# Fitting a nanobody to a Campylobacter DUF234 protein

How can a binder grip a surface where positive charges, polar amides and oily side chains sit together? This site on a Campylobacter DUF234 domain-containing protein poses that problem: its leucines and phenylalanine favor burial, while its lysines, arginine and asparagines need water or polar partners.

Target sequence: MRFFFYFIYPNLNLVAMKKHNELIEIIQENLEKYQSFTFELLCKEFLAKKLKVNQVYSFWNYYHEIDLYYHENNFCVLGEVKFKERKICKNILNTLKNKAKQLQIQPNLYVLFSKQGFSKELVLNKERNLLLYTLDDFDFLIKD

Starting nanobody: EVQLVESGGGLVQAGGSLRLSCVASGITVKDSAMAWYRQPPGNERDWVATINRDKINYADSVKGRFTVSRDNAKNTLYLQMNSLEPEDTATYYCWDITHDIWGQGTLVTVSS

Computed backbone of the complex, before any changes:
């Protein structure tokens, strides 16, 4: 149902004109955005369950965006979600830490979700309060 | 293999004190980021405190009354609870954040 309204309905002119190649290109261009949005929603739900909180948010202001944000009662968690064909490297964590510093908050936890996994440097030197998750972690929770 | 065992729970009158212990095996408490959570009867589990190295943070509802500490020789995390209120009644859990391991919990009941 959402596939039709996201891809087909806005492009009914291309369907009616039988311009299927152009429609396929539009679908391909927007599919990554749809998958990335869906992945982020799943990550928020997963993290809320992991942290035992009702909801995890996104944060944004004029200068910063943070994909995963929770801050209530001095419990503060920041995270990023990357639905990319690249592994997450330490620079993503450092960017998140710099955002925390500029917002003058001290997170208890950092969380990273990756489609393609993490660099060896990030895994081997994993910080005590850093949680790393991939798609495989969702499958584990579903089976139990 | 990592295991956490909480103890020290029990029945106490309002205004009283208890000290909870979380004994770890398979890991070194000093080298882990750890947290205390509690689950009041019929409610969801709530965060109480986090310790990472020398940084300790407390939920507003327990700040000033609860103190987290470690005993590295006994590989144990403590939660000292003072000035207990009936609202503090819950099962208390420790969480090793670094290894993502929970204990089984210890029940604290605070009577009026």
């Amino acid at each position: 149902m959402r596939f039709f309204f996201y891809f087909i309905y806005p492009n009914l002119n291309l369907v009616a004109m039988k311009k299927h190649n152009e429609l396929i290109e539009i679908i391909q261009e927007n599919l990554e955005k749809y998958q990335s949005f869906t992945f982020e929603l799943l990550c928020k739900e997963f993290l809320a369950k992991k942290l035992k909180v009702n909801q995890v948010y996104s944060f944004w202001n004029y200068y910063h965006e943070i994909d995963l944000y929770y801050h209530e009662n001095n419990f503060c968690v920041l995270g990023e979600v990357k639905f990319k064909e690249r592994k997450i490297c330490k620079n993503i964590l450092n960017t998140l830490k710099n955002k925390a510093k500029q917002l003058q908050i001290q997170p208890n936890l950092y969380v990273l979700f990756s489609k393609q996994g993490f660099s060896k440097e990030l895994v081997l030197n994993k910080e005590r309060n850093l949680l790393l998750y991939t798609l495989d972690d969702f499958d584990f929770l579903i089976k139990d | 293999e990592v295991q956490l065992v909480e103890s020290g729970g029990g029945l106490v009158q309002a205004g009283g004190s208890l000290r909870l212990s979380c004994v770890a095996s398979g890991i070194t408490v000093k080298d882990s980021a750890m947290a205390w959570y509690r689950q009041p009867p019929g409610n969801e589990r709530d965060w109480v405190a986090t310790i990472n190295r020398d940084k300790i943070n407390y939920a507003d509802s327990v700040k000033g009354r609860f103190t987290v500490s470690r005993d590295n020789a006994k590989n144990t995390l403590y939660l000292q609870m003072n000035s207990l209120e009936p609202e503090d009644t819950a099962t208390y859990y420790c969480w090793d954040i670094t290894h993502d391991i929970w204990g089984q919990g210890t029940l604290v009941t605070v009577s009026s």

All structures here are model-generated, and their binding effects are computed predictions rather than measurements. Numbering runs sequentially along each chain, without an antibody scheme. Substitutions are always in the binder, mostly in its binding loops, CDR1 to CDR3. Each candidate is compared with the parent sequence, the best design so far.

## Ala33 to Asp, Lys55 to Ser, Trp95 to Val

What follows from adding an acid to CDR1 and shrinking side chains in CDR2 and CDR3?

Result: Affinity is expected to fall sharply, and no reliable pose emerges. In the parent, Ala33 rests against target Arg128 and Asn129, Lys55 against target Gln106, and Trp95 against target Leu51 and Leu109. Valine may cover those leucines poorly, and aspartate may be costly to bury.

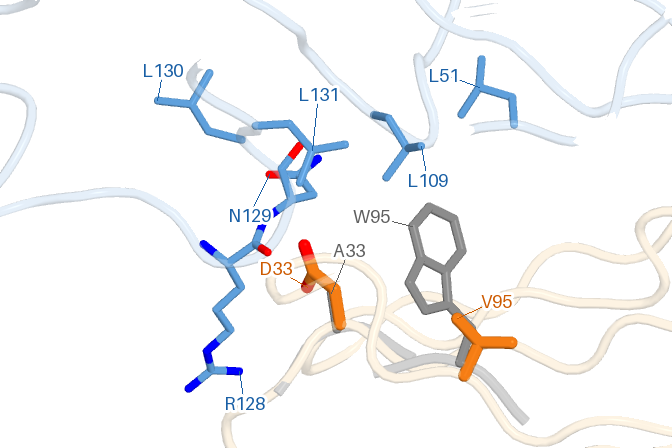
Ala33 to Asp and Trp95 to Val, overlaid on the parent pose near target Leu51, Leu109 and Arg128, with old side chains gray, new ones orange and target residues blue. In every panel, a dashed line is a polar contact in that particular model; only those that persist from model to model count as bonds in the text.

## Asp31 to Asn, Ala33 to Ser, Lys55 to Thr

How do neutral, polar side chains fare in CDR1 and CDR2?

Result: The combination is predicted to diminish binding greatly. Asparagine lacks the charge for Asp31's salt bridge to target Arg128, serine adds a hydroxyl beside that arginine, and threonine has less reach toward target Gln106. With the pose uncertain, the cause stays open.

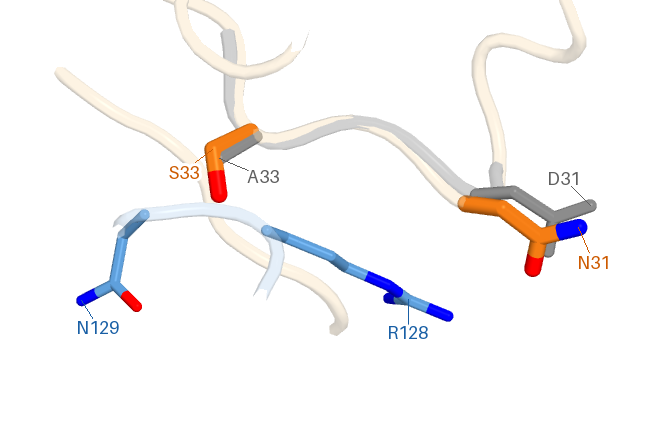
Ala33 to Ser and Asp31 to Asn, overlaid on the parent pose beside target Arg128 and Asn129.

## Ala33 to Glu, Arg53 to Gly, Asn57 to Lys, Asp100 to Glu

What does rearranging charge across the loops do?

Result: A large reduction in affinity is expected, with no dependable placement. Glycine removes Arg53's like charge near target Arg128. However, glutamate may crowd position 33 or, at 100, misalign the salt bridge to target Lys50.

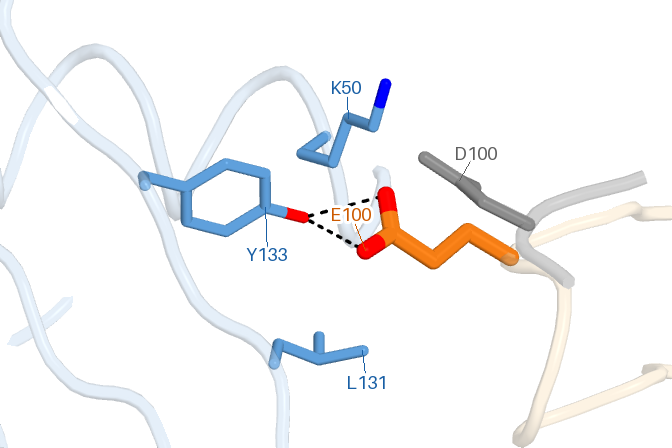
Asp100 to Glu, with target Lys50, Leu131 and Tyr133.

## Lys55 to Leu, Asn57 to Leu, Tyr58 to Ala, Thr98 to Lys

How does a greasier CDR2 combine with a positive charge in CDR3?

Result: Predicted binding diminishes steeply, and the pose is unresolved. Thr98 lies against target Arg128 and hydrogen-bonds to its backbone, so lysine there could be repelled. Neither leucine can hydrogen-bond through its side chain to the target's nearby amides.

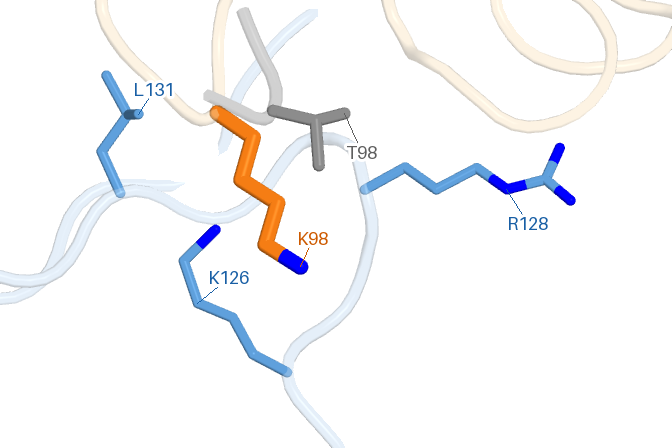
Thr98 to Lys, overlaid on the parent pose near target Lys126, Arg128 and Leu131.

## Asp31 to Asn, Asn52 to Asp, Arg53 to Lys

What happens when an acid moves from CDR1 to CDR2?

Result: Expected affinity is essentially unchanged, and the starting sequence remains the parent. Asn31 gives up the salt bridge to target Arg128, while Asp52 forms one. Lys53 only grazes that arginine. The exchange plausibly balances out.

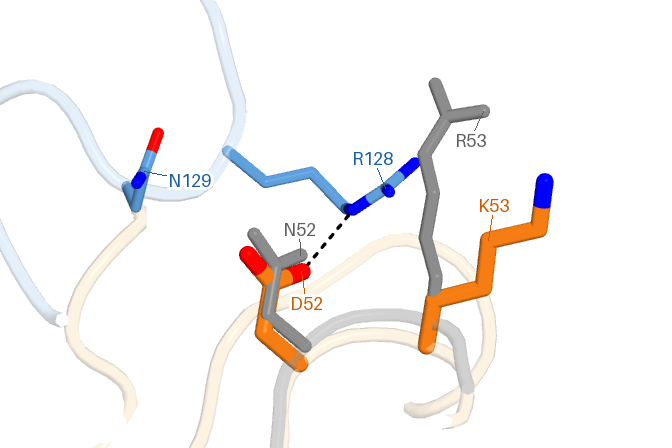
Asn52 to Asp and Arg53 to Lys, beside target Arg128 and Asn129.

## Tyr58 to Lys, Ala59 to Val, Asp100 to Asn

What comes of reshaping the end of CDR2 and neutralizing a CDR3 acid?

Result: This candidate is expected to reduce affinity severely and has no trustworthy pose. Asn100 cannot keep the salt bridge to target Lys50. Tyr58 hydrogen-bonds to target Asn74 through its backbone, so any harm from replacing its ring may be indirect.

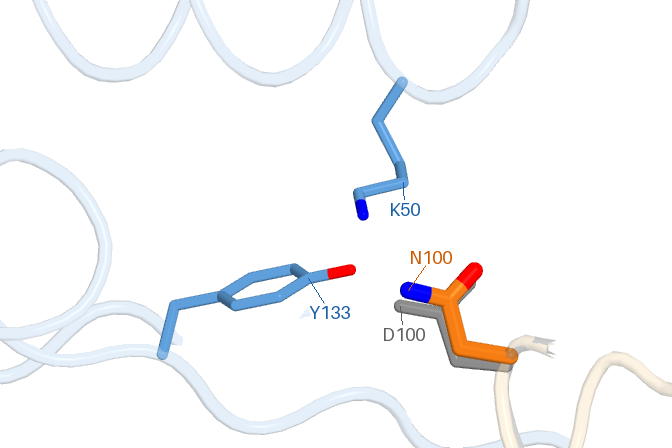
Asp100 to Asn, overlaid on the parent pose near target Lys50 and Tyr133.

## Asp31 to Asn, Ser32 to Asn, Arg53 to Gly, Lys55 to Arg

What is the effect of amides in CDR1 and a relocated arginine in CDR2?

Result: The substitutions are predicted to boost binding, and this candidate becomes the parent sequence. Asn31 loses the salt bridge to target Arg128, but Asn32 hydrogen-bonds to that arginine, and Gly53 removes a like charge beside it. Arg55 adds a hydrogen bond to target Gln106 while still leaning on it. Less repulsion and better polar pairing probably work together.

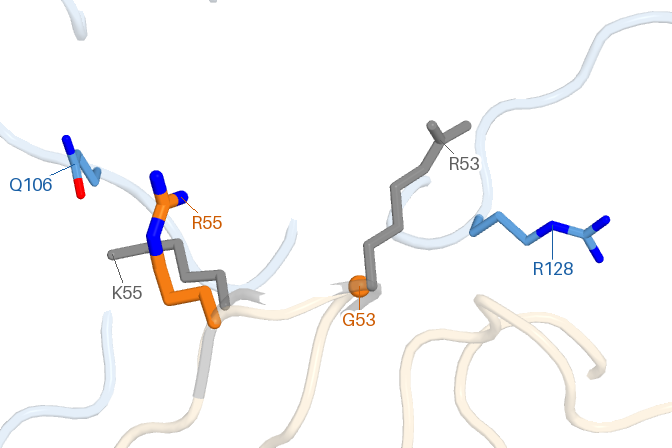
Lys55 to Arg and Arg53 to Gly, with target Gln106 and Arg128.

## Asn52 to Asp, Arg55 to Thr, Asn57 to Lys

How does the new parent respond to redistributed CDR2 charges?

Result: Affinity is expected to decline. Asp52 makes a salt bridge to target Arg128, but Asn32 loses its bond there and Thr55 leaves target Gln106. Lys57 bonds to that glutamine's backbone, replacing Asn57's bond to target Asn108. Even with new hydrogen bonds from binder Asn31 and Thr50, the gains apparently fall short.

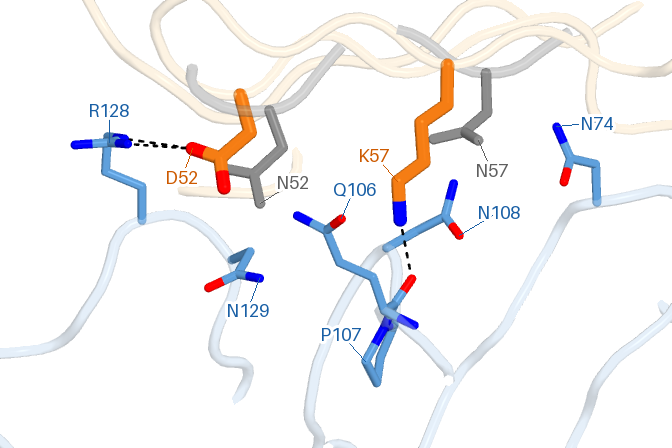
Asn52 to Asp and Asn57 to Lys, with target Gln106, Asn108 and Arg128.

## Asn32 to Lys, Thr50 to Ile, Arg55 to Lys

How do lysines and an extra hydrophobic side chain perform?

Result: The candidate is predicted to diminish binding substantially. Lys32 and Lys55 lose the hydrogen bonds to target Arg128 and Gln106, respectively, and Lys32 puts like charges together. Ile50 settles against target Asn108, and binder Asn31 and Trp47 gain hydrogen bonds, seemingly without compensating.

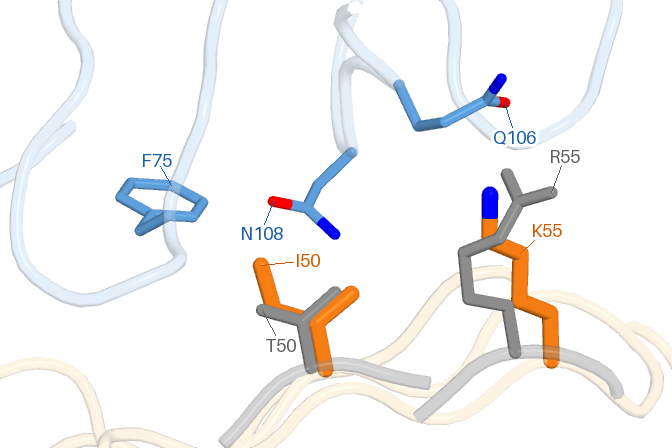
Arg55 to Lys and Thr50 to Ile, with target Phe75, Gln106 and Asn108.

## Asn31 to Ser, Asn52 to Phe, Asn57 to Gln, Trp95 to Phe

What does resizing side chains in every loop achieve?

Result: Much weaker affinity is expected, with no convincing pose. The parent's Trp95 spans target Lys50, Leu51, Leu109 and Leu131, which a smaller ring may not manage. Gln57 may overshoot Asn57's hydrogen-bond partner, target Asn108.

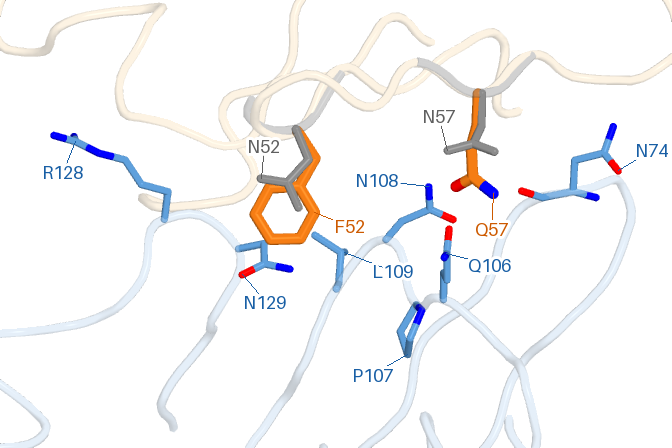
Asn52 to Phe and Asn57 to Gln, overlaid on the parent pose near target Asn108 and Asn129.

## Val29 to Ile, Lys30 to Ser, Asn52 to Arg

What if positive charge shifts from CDR1 to CDR2?

Result: These substitutions are predicted to diminish binding markedly. Positions 29 and 30 hardly engage the target, and Arg52 touches target Asn129 as asparagine does. Binder Trp95 slips off target Leu109. The contacts do not explain so large a drop, though repulsion from target Arg128 is possible.

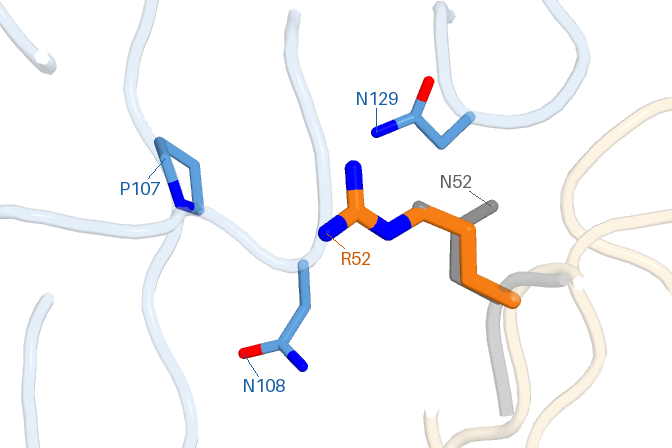
Asn52 to Arg, with target Pro107, Asn108 and Asn129.

## Asn32 to Ile, Ala33 to Leu, Thr50 to Asn, Asn57 to Phe

How does a more hydrophobic face suit the site?

Result: Expected affinity drops heavily, and the binder cannot be placed with confidence. Ile32 and Phe57 cannot supply the side-chain hydrogen bonds to target Arg128 and Asn108. Leu33 may be too bulky against target Asn129.

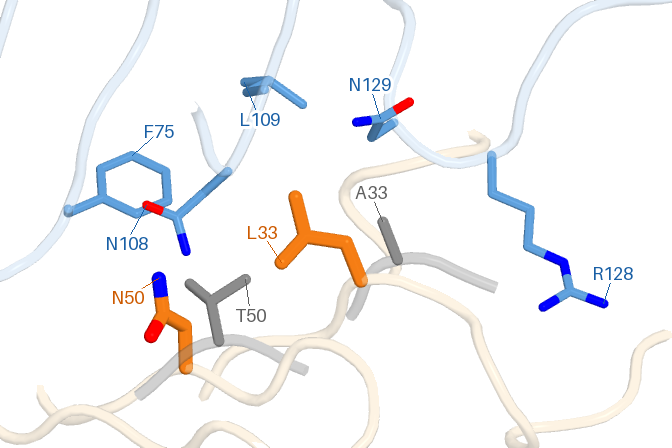
Ala33 to Leu and Thr50 to Asn, with target Phe75, Asn108 and Asn129.

## Lys30 to Ser, Asn52 to Tyr, Ala59 to Val

What do a shorter CDR1 side chain and larger CDR2 ones bring?

Result: This set is expected to enhance affinity, and it becomes the parent sequence. Tyr52 lies against target Arg128 as well as Asn129, and aromatic rings generally suit arginine's flat, charged end. Val59 closes onto target Asn73, while Ser30 stays clear. These gains apparently outweigh lost packing by binder Arg45 and Trp95. Ser30, Val59 and a ring at 52 each also occur in poorer candidates, so context seems to matter.

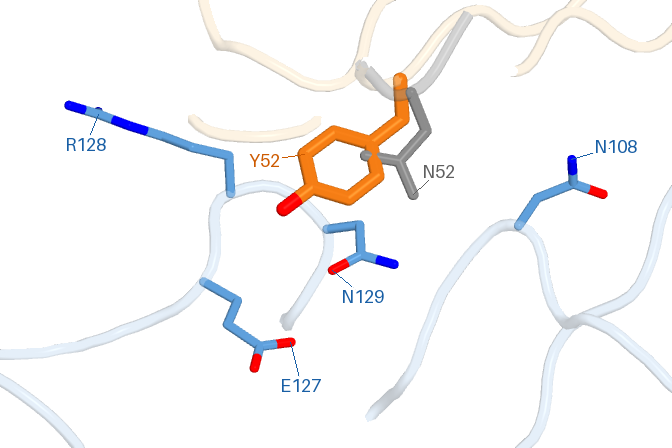
Asn52 to Tyr, with target Asn108, Glu127, Arg128 and Asn129.

## Ala33 to Glu, Arg55 to Asn, Tyr58 to His

How does this parent take a CDR1 acid and smaller CDR2 side chains?

Result: Binding is predicted to diminish greatly, with no settled pose. Arg55 now hydrogen-bonds to target Gln106 and to the backbone there and at Pro107, a reach asparagine probably lacks. Glu33 may again be crowded by target Asn129.

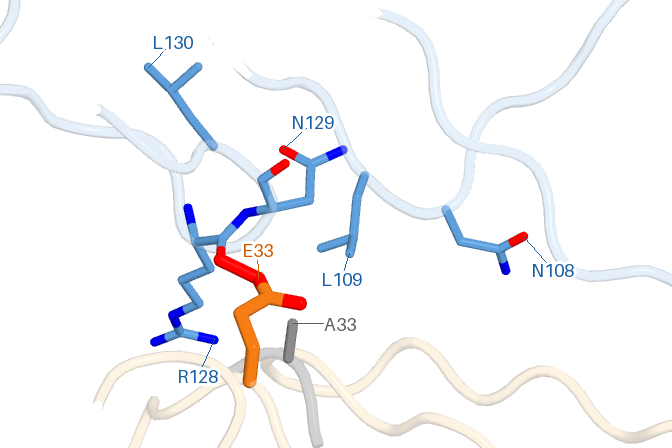
Ala33 to Glu, with target Asn108, Arg128 and Asn129.

## Asn57 to His, Ile97 to Tyr, Thr98 to Asn

What follows from new rings in CDR2 and CDR3, plus an amide?

Result: The changes are expected to reduce affinity drastically, leaving the pose in doubt. Ile97 nestles against target Leu109 and Leu131, where tyrosine may fit badly. His57 and Asn98 could disturb the hydrogen bonds to target Asn108 and the Arg128 backbone.

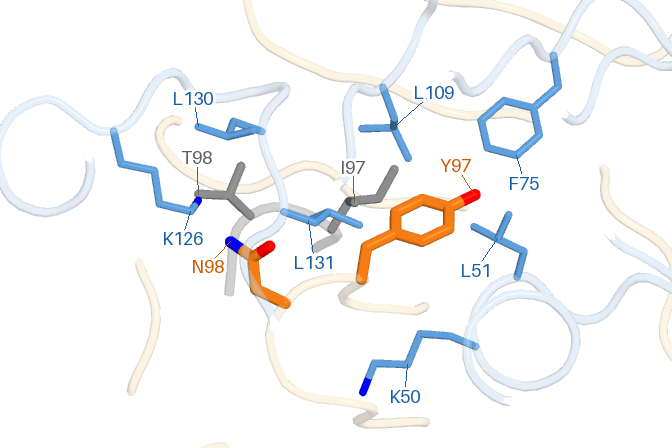
Ile97 to Tyr and Thr98 to Asn, with target Leu109, Lys126 and Leu131.

## Tyr52 to Asp, Arg55 to Thr, Thr98 to Asp

What does a more acidic binding face do?

Result: Predicted binding diminishes sharply, and no credible pose appears. Although the acids could attract target Arg128, they replace the ring and the threonine that fit against it. Thr55 is probably too short to reach target Gln106.

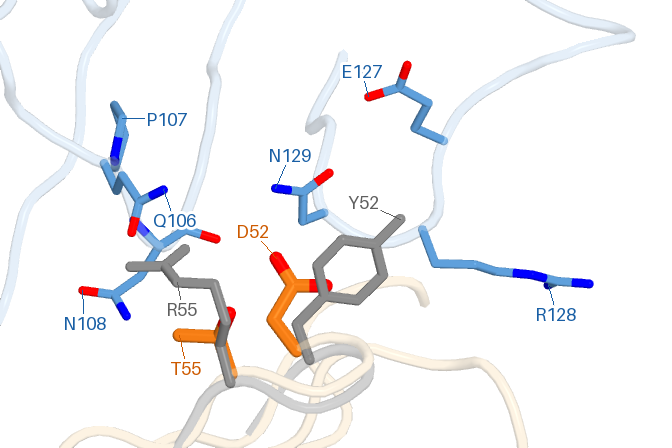
Tyr52 to Asp and Arg55 to Thr, overlaid on the parent pose near target Gln106 and Arg128.

## The resulting design

The best design carries Ser30, Asn31, Asn32, Tyr52, Gly53, Arg55 and Val59. It is expected to enhance affinity greatly over the start, although its modelled interface is only moderately certain.

Final sequence: EVQLVESGGGLVQAGGSLRLSCVASGITVSNNAMAWYRQPPGNERDWVATIYGDRINYVDSVKGRFTVSRDNAKNTLYLQMNSLEPEDTATYYCWDITHDIWGQGTLVTVSS

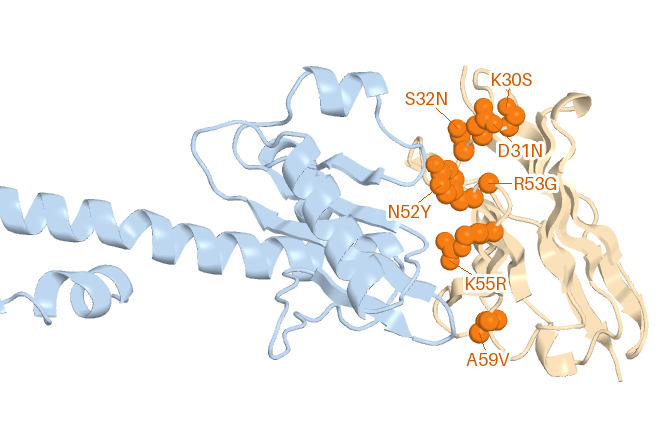
The whole final complex, with the target pale blue, the binder pale orange and side chains that differ from the start as orange spheres.

## What this target wants from a binder

Because substitutions come in groups, single-position preferences are inferences. Around target Arg128 and Asn129, the predictions favor close, neutral partners: an amide at binder position 32, a small alanine at 33, tyrosine at 52 and threonine at 98, with glycine at 53 removing a like charge. Along target Gln106 to Asn108, they favor a long hydrogen-bond donor, Arg55, and a short amide, Asn57.

They also favor keeping binder Trp95 against target Lys50 and Leu51, Ile97 on the target's Leu109 and Leu131, and Asp100 paired with target Lys50. Binder Tyr58, Val59 and Asp60 line the target's Asn73 and Asn74, while the framework's Tyr37 and Trp47, never varied, meet target Leu51 and Phe75.

The predictions discourage enlarging position 33, shrinking 55 or 95, replacing hydrogen-bonding amides with hydrophobic groups, and adding positive charge near target Arg128. No candidate that adds an acid there improves predicted binding, which suggests that fit and hydrogen bonding matter more than opposite charge alone.